Interviewer: The target is the immunity protein Imm6 from Variovorax, with this sequence: MDCDFTLPNNLALGLLIADRLLDASDLTGEDRVLLAQGLKLSWEWVKGRDVDPRLLCEYIDGEANLPFRSTLYEANSDAGRAMTAAFLVIGLIALQACREMNMSPSESVENFGEGEWHALMNIAPMLSDESRARIAGAKLR

The starting minibinder is: SIDELFEEVMEIVAEAKEEAENGDISIADLIETRIDLSEYYLELIEAGLSDEKLDELDEAQSELMDEYLEMLQ

Predicted complex (target, then binder):
Amino acid sequence: MDCDFTLPNNLALGLLIADRLLDASDLTGEDRVLLAQGLKLSWEWVKGRDVDPRLLCEYIDGEANLPFRSTLYEANSDAGRAMTAAFLVIGLIALQACREMNMSPSESVENFGEGEWHALMNIAPMLSDESRARIAGAKLR
Amino acid sequence: SIDELFEEVMEIVAEAKEEAENGDISIADLIETRIDLSEYYLELIEAGLSDEKLDELDEAQSELMDEYLEMLQ
Repeated sequence: MDCDFTLPNNLALGLLIADRLLDASDLTGEDRVLLAQGLKLSWEWVKGRDVDPRLLCEYIDGEANLPFRSTLYEANSDAGRAMTAAFLVIGLIALQACREMNMSPSESVENFGEGEWHALMNIAPMLSDESRARIAGAKLR
Repeated sequence: SIDELFEEVMEIVAEAKEEAENGDISIADLIETRIDLSEYYLELIEAGLSDEKLDELDEAQSELMDEYLEMLQ
């Protein structure tokens, strides 16, 4: 909720939400593949693997342009929620990955922050405050 | 074959779900399992898994994700 979204534990929560929404969605085709690929790469970063932050930025500001693709769906649809959760968490992780490597984030990613984190947390209202706090305290690395 | 890979992945999901239900998995292992499942999922899509079987896998993974989120409570 008011978690420090720069911590890998909090970003892992966002990834779990996005994965849950993707798995529950009726997304197919290219968008389904792009989300699966982007979320997998994001998980690798959270686990501490050597991920090029520019690859993550490409999902936001590159050809994939997930923020634009998400606008092609109704916000309250299962597909729309999955697209939105995915680009929010991928963008937040891209920002942190750039910062850790002292790299300049891409154009949209540089503006990601607490607002995007709050938007992500609001997409999954079923999670209790207790659940969110426990995830924030879990050891990931 | 693609059908053999599908069945193996479904077994992996079922086993992971049981481990999560019993509290027998660490957060680090949870993350490794999810990364592996994402790789298998993309492999199955590339191999041309039918929409019917993709739906079955999606449902099983959704149930697994529910257990992962509950386990973290």

Designer: All structures and binding changes here come from a computational model, not from laboratory measurements.

Interviewer: The first step is E39→R in the binder. What happens?

Designer: It is predicted to be deleterious. E39 forms a salt bridge with the target's K40, whereas the arginine variant cannot be placed reliably. A positive charge beside that lysine probably repels it. The starting sequence remains the working design.

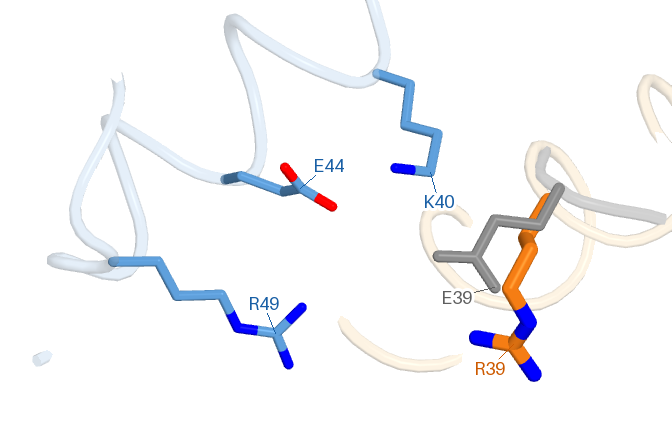
E39→R near target K40, E44 and R49, with the old side chain gray, the new one orange and target residues blue. Here and below, any dashes link polar atoms that lie close in one sampled model; only those that persist from model to model count as bonds in the text.

Interviewer: What about I31→M?

Designer: That is predicted to be neutral, so isoleucine stays. From the binder's second helix, both side chains rest against target W43 and L140. Methionine swaps target K47 for A12, apparently an even trade.

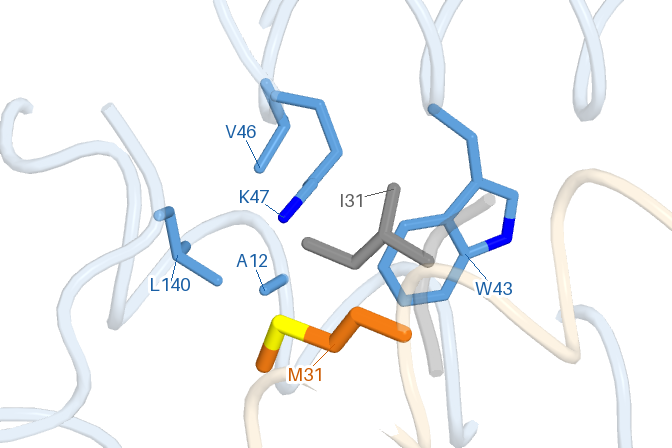
I31→M with target A12, W43, K47 and L140.

Interviewer: And R34→K + M65→T?

Designer: The modelled interaction gets much stronger, and both enter the working design. K34 keeps arginine's salt bridge to target D19 and its packing against W43, but loses the bridge to D23. On the third helix, T65 retains contact with target R20 and adds L16. Shorter side chains may let the helices settle more snugly, though neither substitution can be credited alone.

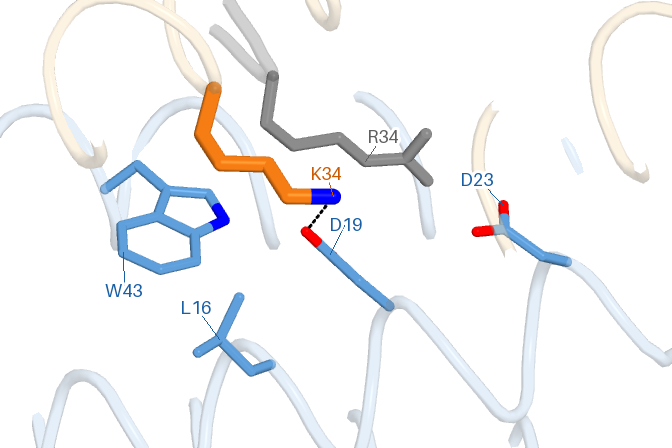
R34→K with target L16, D19, D23 and W43.

Interviewer: How does I31→V fare?

Designer: It is expected to be a far stronger binder, and valine is carried forward. Like isoleucine, it touches target W43 and K47, while the binder's Q73 gains a hydrogen bond to target S131. The unchanged local contacts don't explain so large a gain; perhaps one carbon fewer fits better beside the tryptophan.

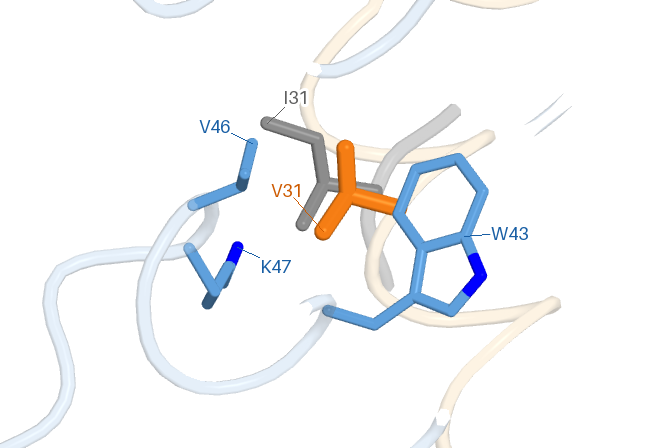
I31→V beside target W43, V46 and K47.

Interviewer: What does E32→Q + I35→V + Q61→K do?

Designer: The set is predicted to be beneficial and joins the working design. Q32 trades a salt bridge with target R49 for a hydrogen bond and packing with K47. V35 also lets go of R49 but still covers target W43, E44 and K47. Where Q61 only grazes target D23, K61 forms a salt bridge. That charge pairing plausibly helps, but its share can't be separated.

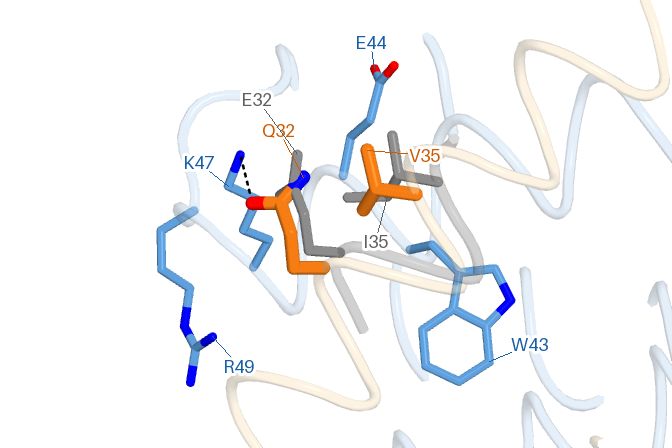
I35→V and E32→Q with target W43, E44, K47 and R49.

Interviewer: Next is E39→Q + D58→N + Q73→L.

Designer: The modelled interaction holds steady, and nothing is adopted. Q39 adds a hydrogen bond to target K40. N58 gives up a salt bridge with target R32 but removes a negative charge near D23. At the binder's tip, L73 reaches beyond target L127 to L13, R134 and I135. Gains and losses may cancel.

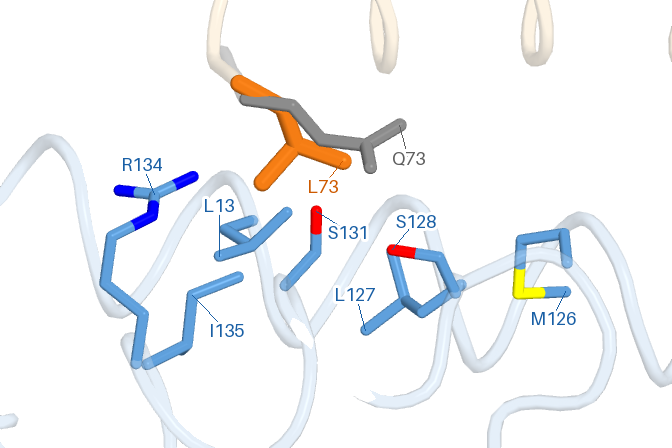
Q73→L with target L13, L127, R134 and I135.

Interviewer: And L30→V?

Designer: By the model, it is about as likely to bind, so leucine stays. L30 lies against target L16 and W43, while valine merely brushes L16, and the binder's L72 loses target A12. That packing seems to be dispensable.

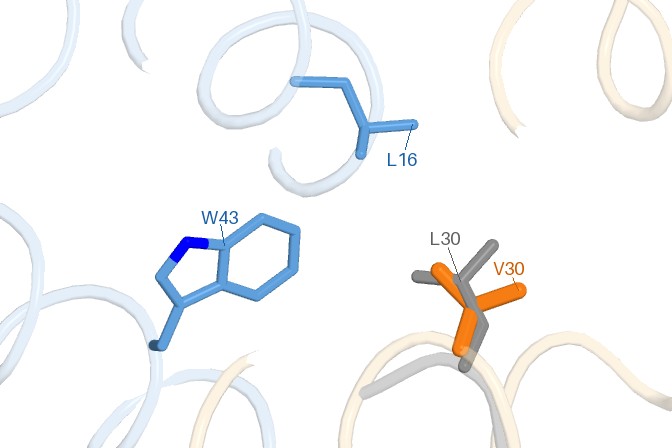
L30→V beside target L16 and W43.

Interviewer: What comes of S62→Y?

Designer: The prediction is neutral, and serine remains. Tyrosine preserves the hydrogen bond to target R20 and spreads over D23, A24, L127 and I135. There appears to be room for a ring, but little reward for filling it.

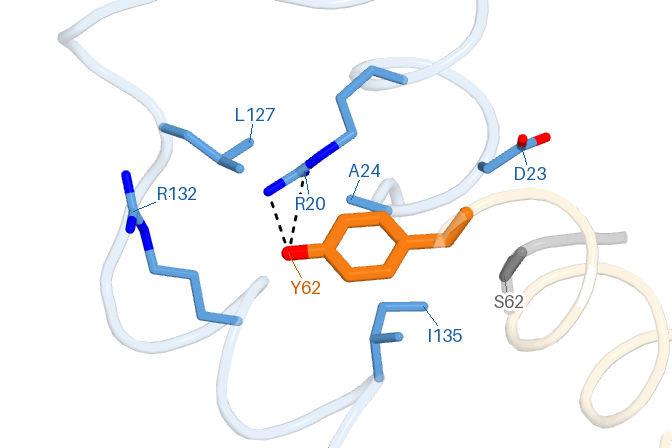
S62→Y with target R20, D23, A24, L127 and I135.

Interviewer: How about I27→S + V31→E + Y41→N?

Designer: This variant is much less likely to bind, by the model, and is dropped. It has no dependable placement. In the working design, I27 touches target N9, V31 nestles against W43, V46 and K47, and Y41 hydrogen-bonds to target R32. Burying a charge at 31 could be costly, though the other two substitutions also remove nonpolar surface.

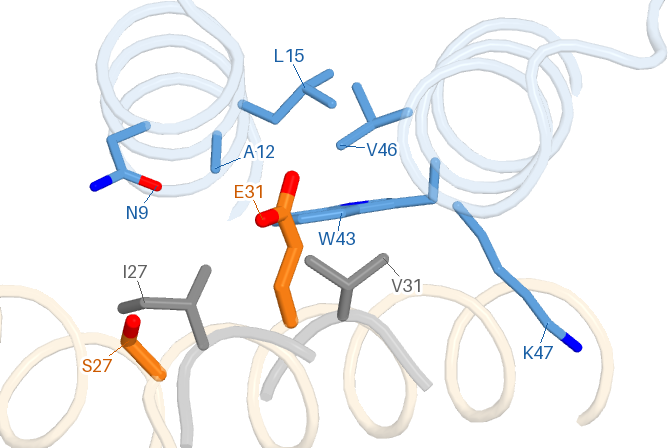
V31→E and I27→S, overlaid on the earlier design's pose, with target N9, W43, V46 and K47.

Interviewer: What about Y41→F + L72→F?

Designer: The pair is predicted to be neutral and isn't kept. Lacking the hydroxyl, F41 leans against target R32 instead of hydrogen-bonding to it, and still meets A36. F72 keeps target L13 and L16 while exchanging A12 for N9. Comparable hydrophobic packing may suffice at both positions.

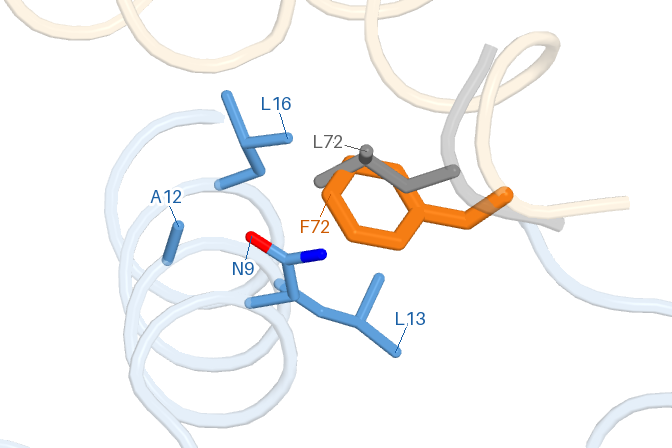
L72→F with target N9, A12, L13 and L16.

Interviewer: And L30→I + E39→V + S62→Q?

Designer: Expected binding is about the same, so the working design stands. I30 loses most of leucine's packing, while Q62 keeps target R20 and adds a hydrogen bond to the backbone of D23. V39 lies against target K40 as glutamate does, suggesting that position 39 needs no negative charge.

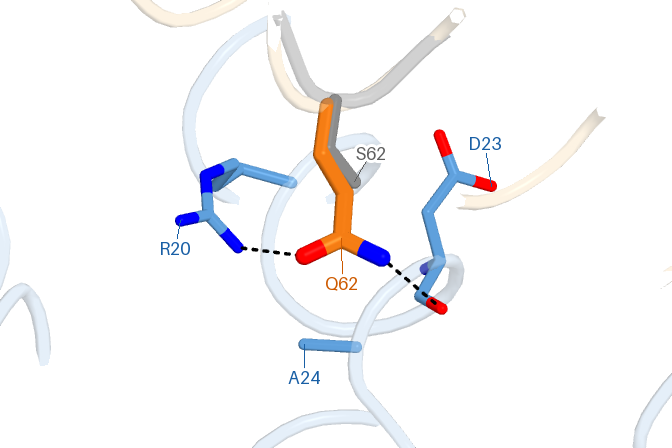
S62→Q beside target R20, D23 and A24.

Interviewer: The next step is I27→Q + S38→L + D58→I.

Designer: The modelled interaction gets much weaker, and the set is discarded. No convincing complex emerges, so the cause is uncertain. Small S38 sits against target K40, where leucine might crowd the interface. I27's contact with target N9 may suffer too. Isoleucine cannot replace D58's salt bridge to target R32, although that loss is tolerated in the asparagine variant.

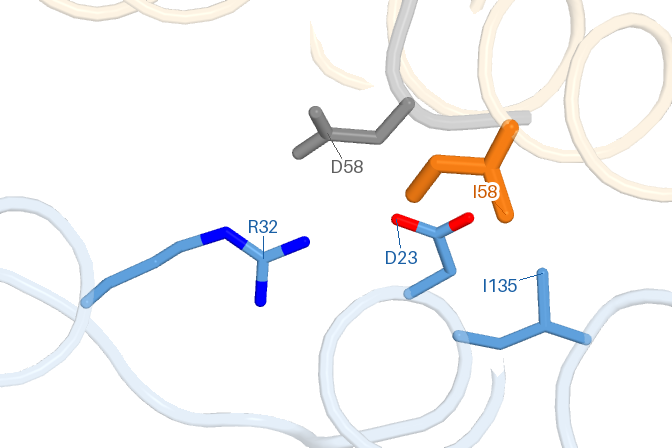
D58→I with target D23, R32 and I135.

Interviewer: What happens with L42→V + D58→Y + L69→M?

Designer: They are predicted to be neutral together, and none is retained. V42 keeps leucine's contacts with target A36, Q37 and K40. Y58 exchanges the salt bridge for packing against target D23, A24 and I135, and M69 extends from target L16 to L13 and I17. The binder's S62 and D66 lose packing against target R20, possibly offsetting the additions.

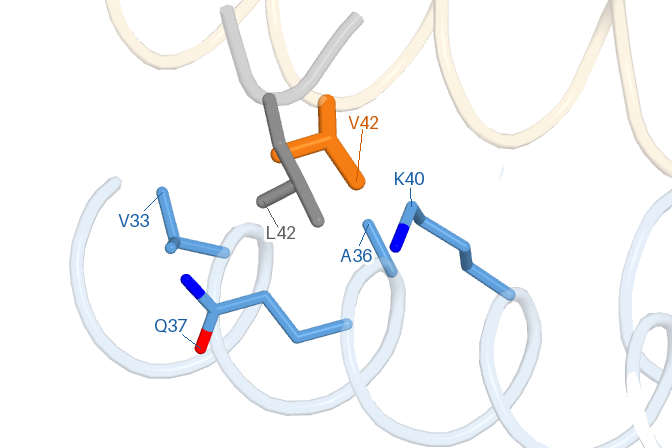
L42→V with target V33, A36, Q37 and K40.

Interviewer: And E39→Q by itself?

Designer: The model finds it about equally likely to bind, so glutamate stays. Glutamine keeps the packing against target K40 and adds a hydrogen bond. This suggests arginine's earlier trouble comes from its charge or size more than from losing the acid.

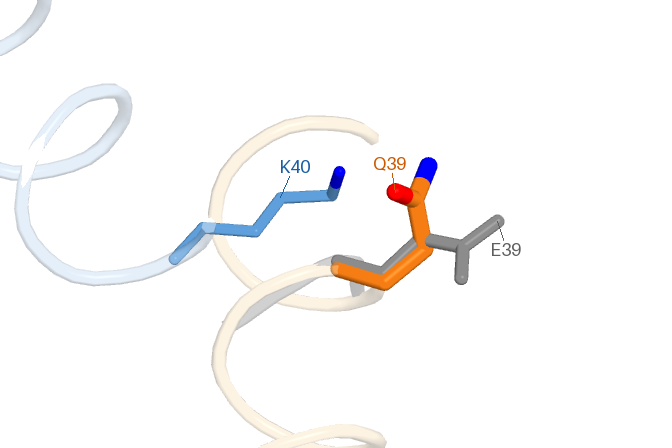
E39→Q beside target K40.

Interviewer: What does K34→V do?

Designer: It is expected to be a much weaker binder, so lysine remains. K34 lies along target L16 and W43 and ends in a salt bridge with D19. Valine keeps only W43. Because this substitution comes alone, it is good evidence that the position needs reach, positive charge or both.

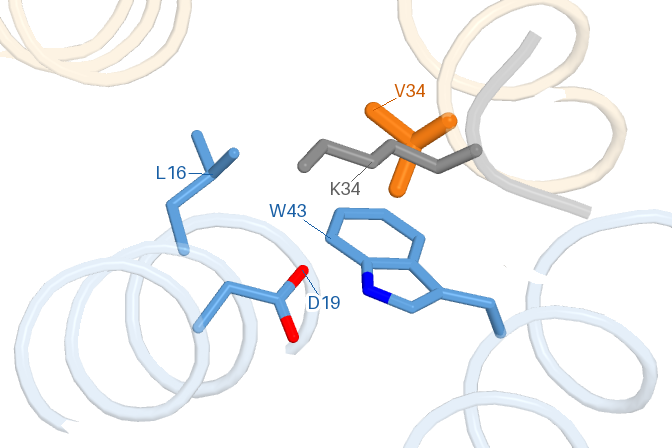
K34→V with target L16, D19 and W43.

Interviewer: How does L42→Y + Q73→W turn out?

Designer: The pair is predicted to be deleterious and is set aside. Y42 keeps target Q37 and K40 but shifts from A36 to V33. W73 leaves target L127 for L13, M121, A124 and I135. The binder's E39 also comes near the like-charged target E44. Either bulky ring might nudge the binder out of position.

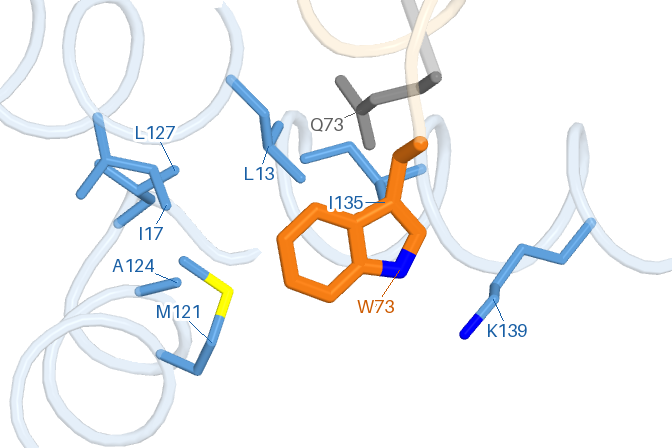
Q73→W with target L13, M121, A124, L127 and I135.

Interviewer: And E39→Q + L42→K + Q73→M?

Designer: The modelled interaction gets weaker, so these aren't kept. K42 finds no stable partner, Q39 only skims target K40, and the binder's Y41 loses target R32 and A36. M73 still touches target L127. Since E39→Q alone is neutral, I suspect the lysine, which replaces hydrophobic packing with a positive charge near target K40.

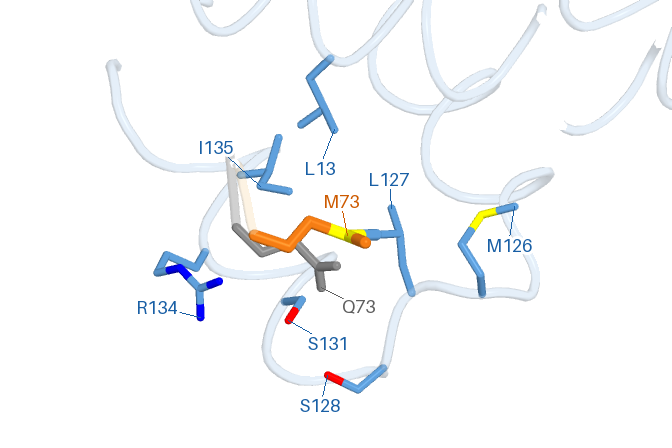
Q73→M with target L13, L127, S131 and I135.

Interviewer: What about I45→L + K61→R + Y68→Q?

Designer: By the model, it is far less likely to bind, and the working design is unchanged. The variant's position on the target is unresolved. Beforehand, I45 hardly reaches target V33, K61 pairs with target D23, and Y68 covers target L16. Losing the aromatic cover or fitting a larger cation could hurt, but the effects can't be separated.

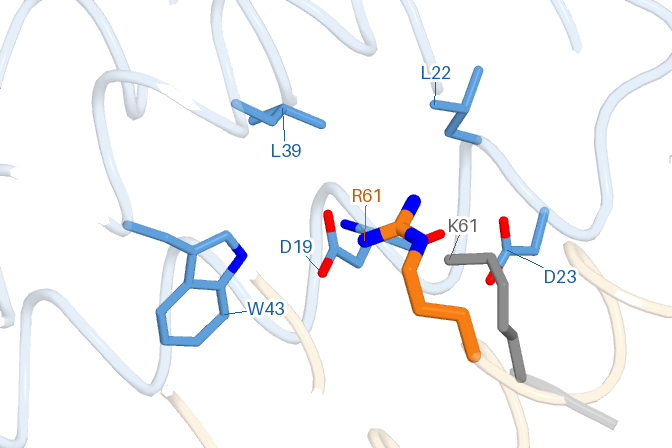
K61→R, overlaid on the earlier design's pose, with target D19, L22, D23 and W43.

Interviewer: And D58→T + S62→N?

Designer: That is predicted to be neutral and isn't adopted. T58 touches target D23, shedding both the repulsion there and the salt bridge to R32, which may balance out. N62 stays against target R20 without serine's hydrogen bond, so that bond appears optional.

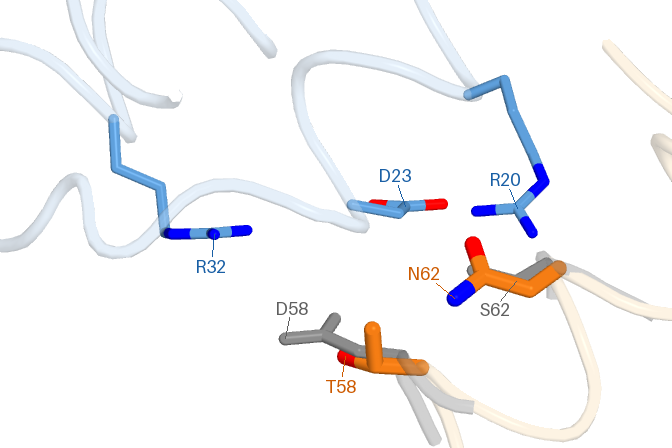
S62→N and D58→T with target R20, D23 and R32.

Interviewer: Which design comes out best overall?

Designer: The one carrying I31→V + E32→Q + R34→K + I35→V + Q61→K + M65→T. Its interface is modelled with confidence, and it is expected to be a far stronger binder than the start. Its sequence is: SIDELFEEVMEIVAEAKEEAENGDISIADLVQTKVDLSEYYLELIEAGLSDEKLDELDEAKSELTDEYLEMLQ

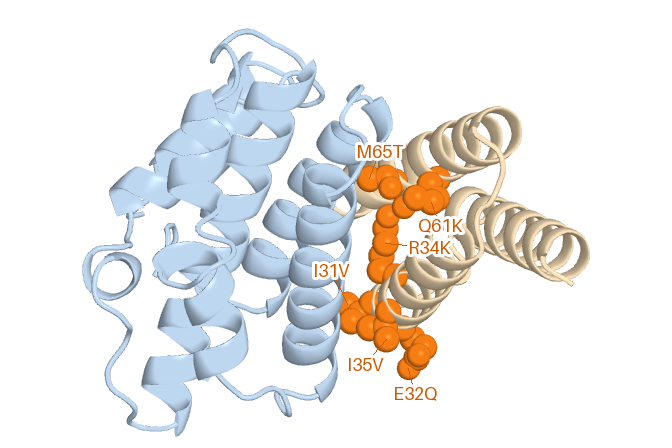
The final complex, with the target pale blue, the binder pale orange and side chains that differ from the start as orange spheres.

Interviewer: So what does this target want from a binder?

Designer: On the second helix, the predictions favor compact hydrophobic residues against target W43 and K47: valine at 31, supported by a single substitution, and valine at 35, supported only in combination. They favor lysine at 34, spanning target L16 and W43 to reach D19, and an aliphatic residue at 42 against target A36, Q37 and K40.

On the third helix, the favored design pairs K61 with target D23 and D66 with target R20, and surrounds target L16 with the binder's T65, Y68, L69 and L72, although none is tested alone. Binder positions 30 and 62 are permissive, and extra contacts from 58, 62 or 73 bring no predicted gain in the variants seen.

The clearest things to avoid are a short, uncharged side chain at 34 and arginine at 39. Combined substitutions also caution, less certainly, against charge at 31 or 42, bulk at 38, large rings at 42 and 73 together, and losing the aromatic at 68.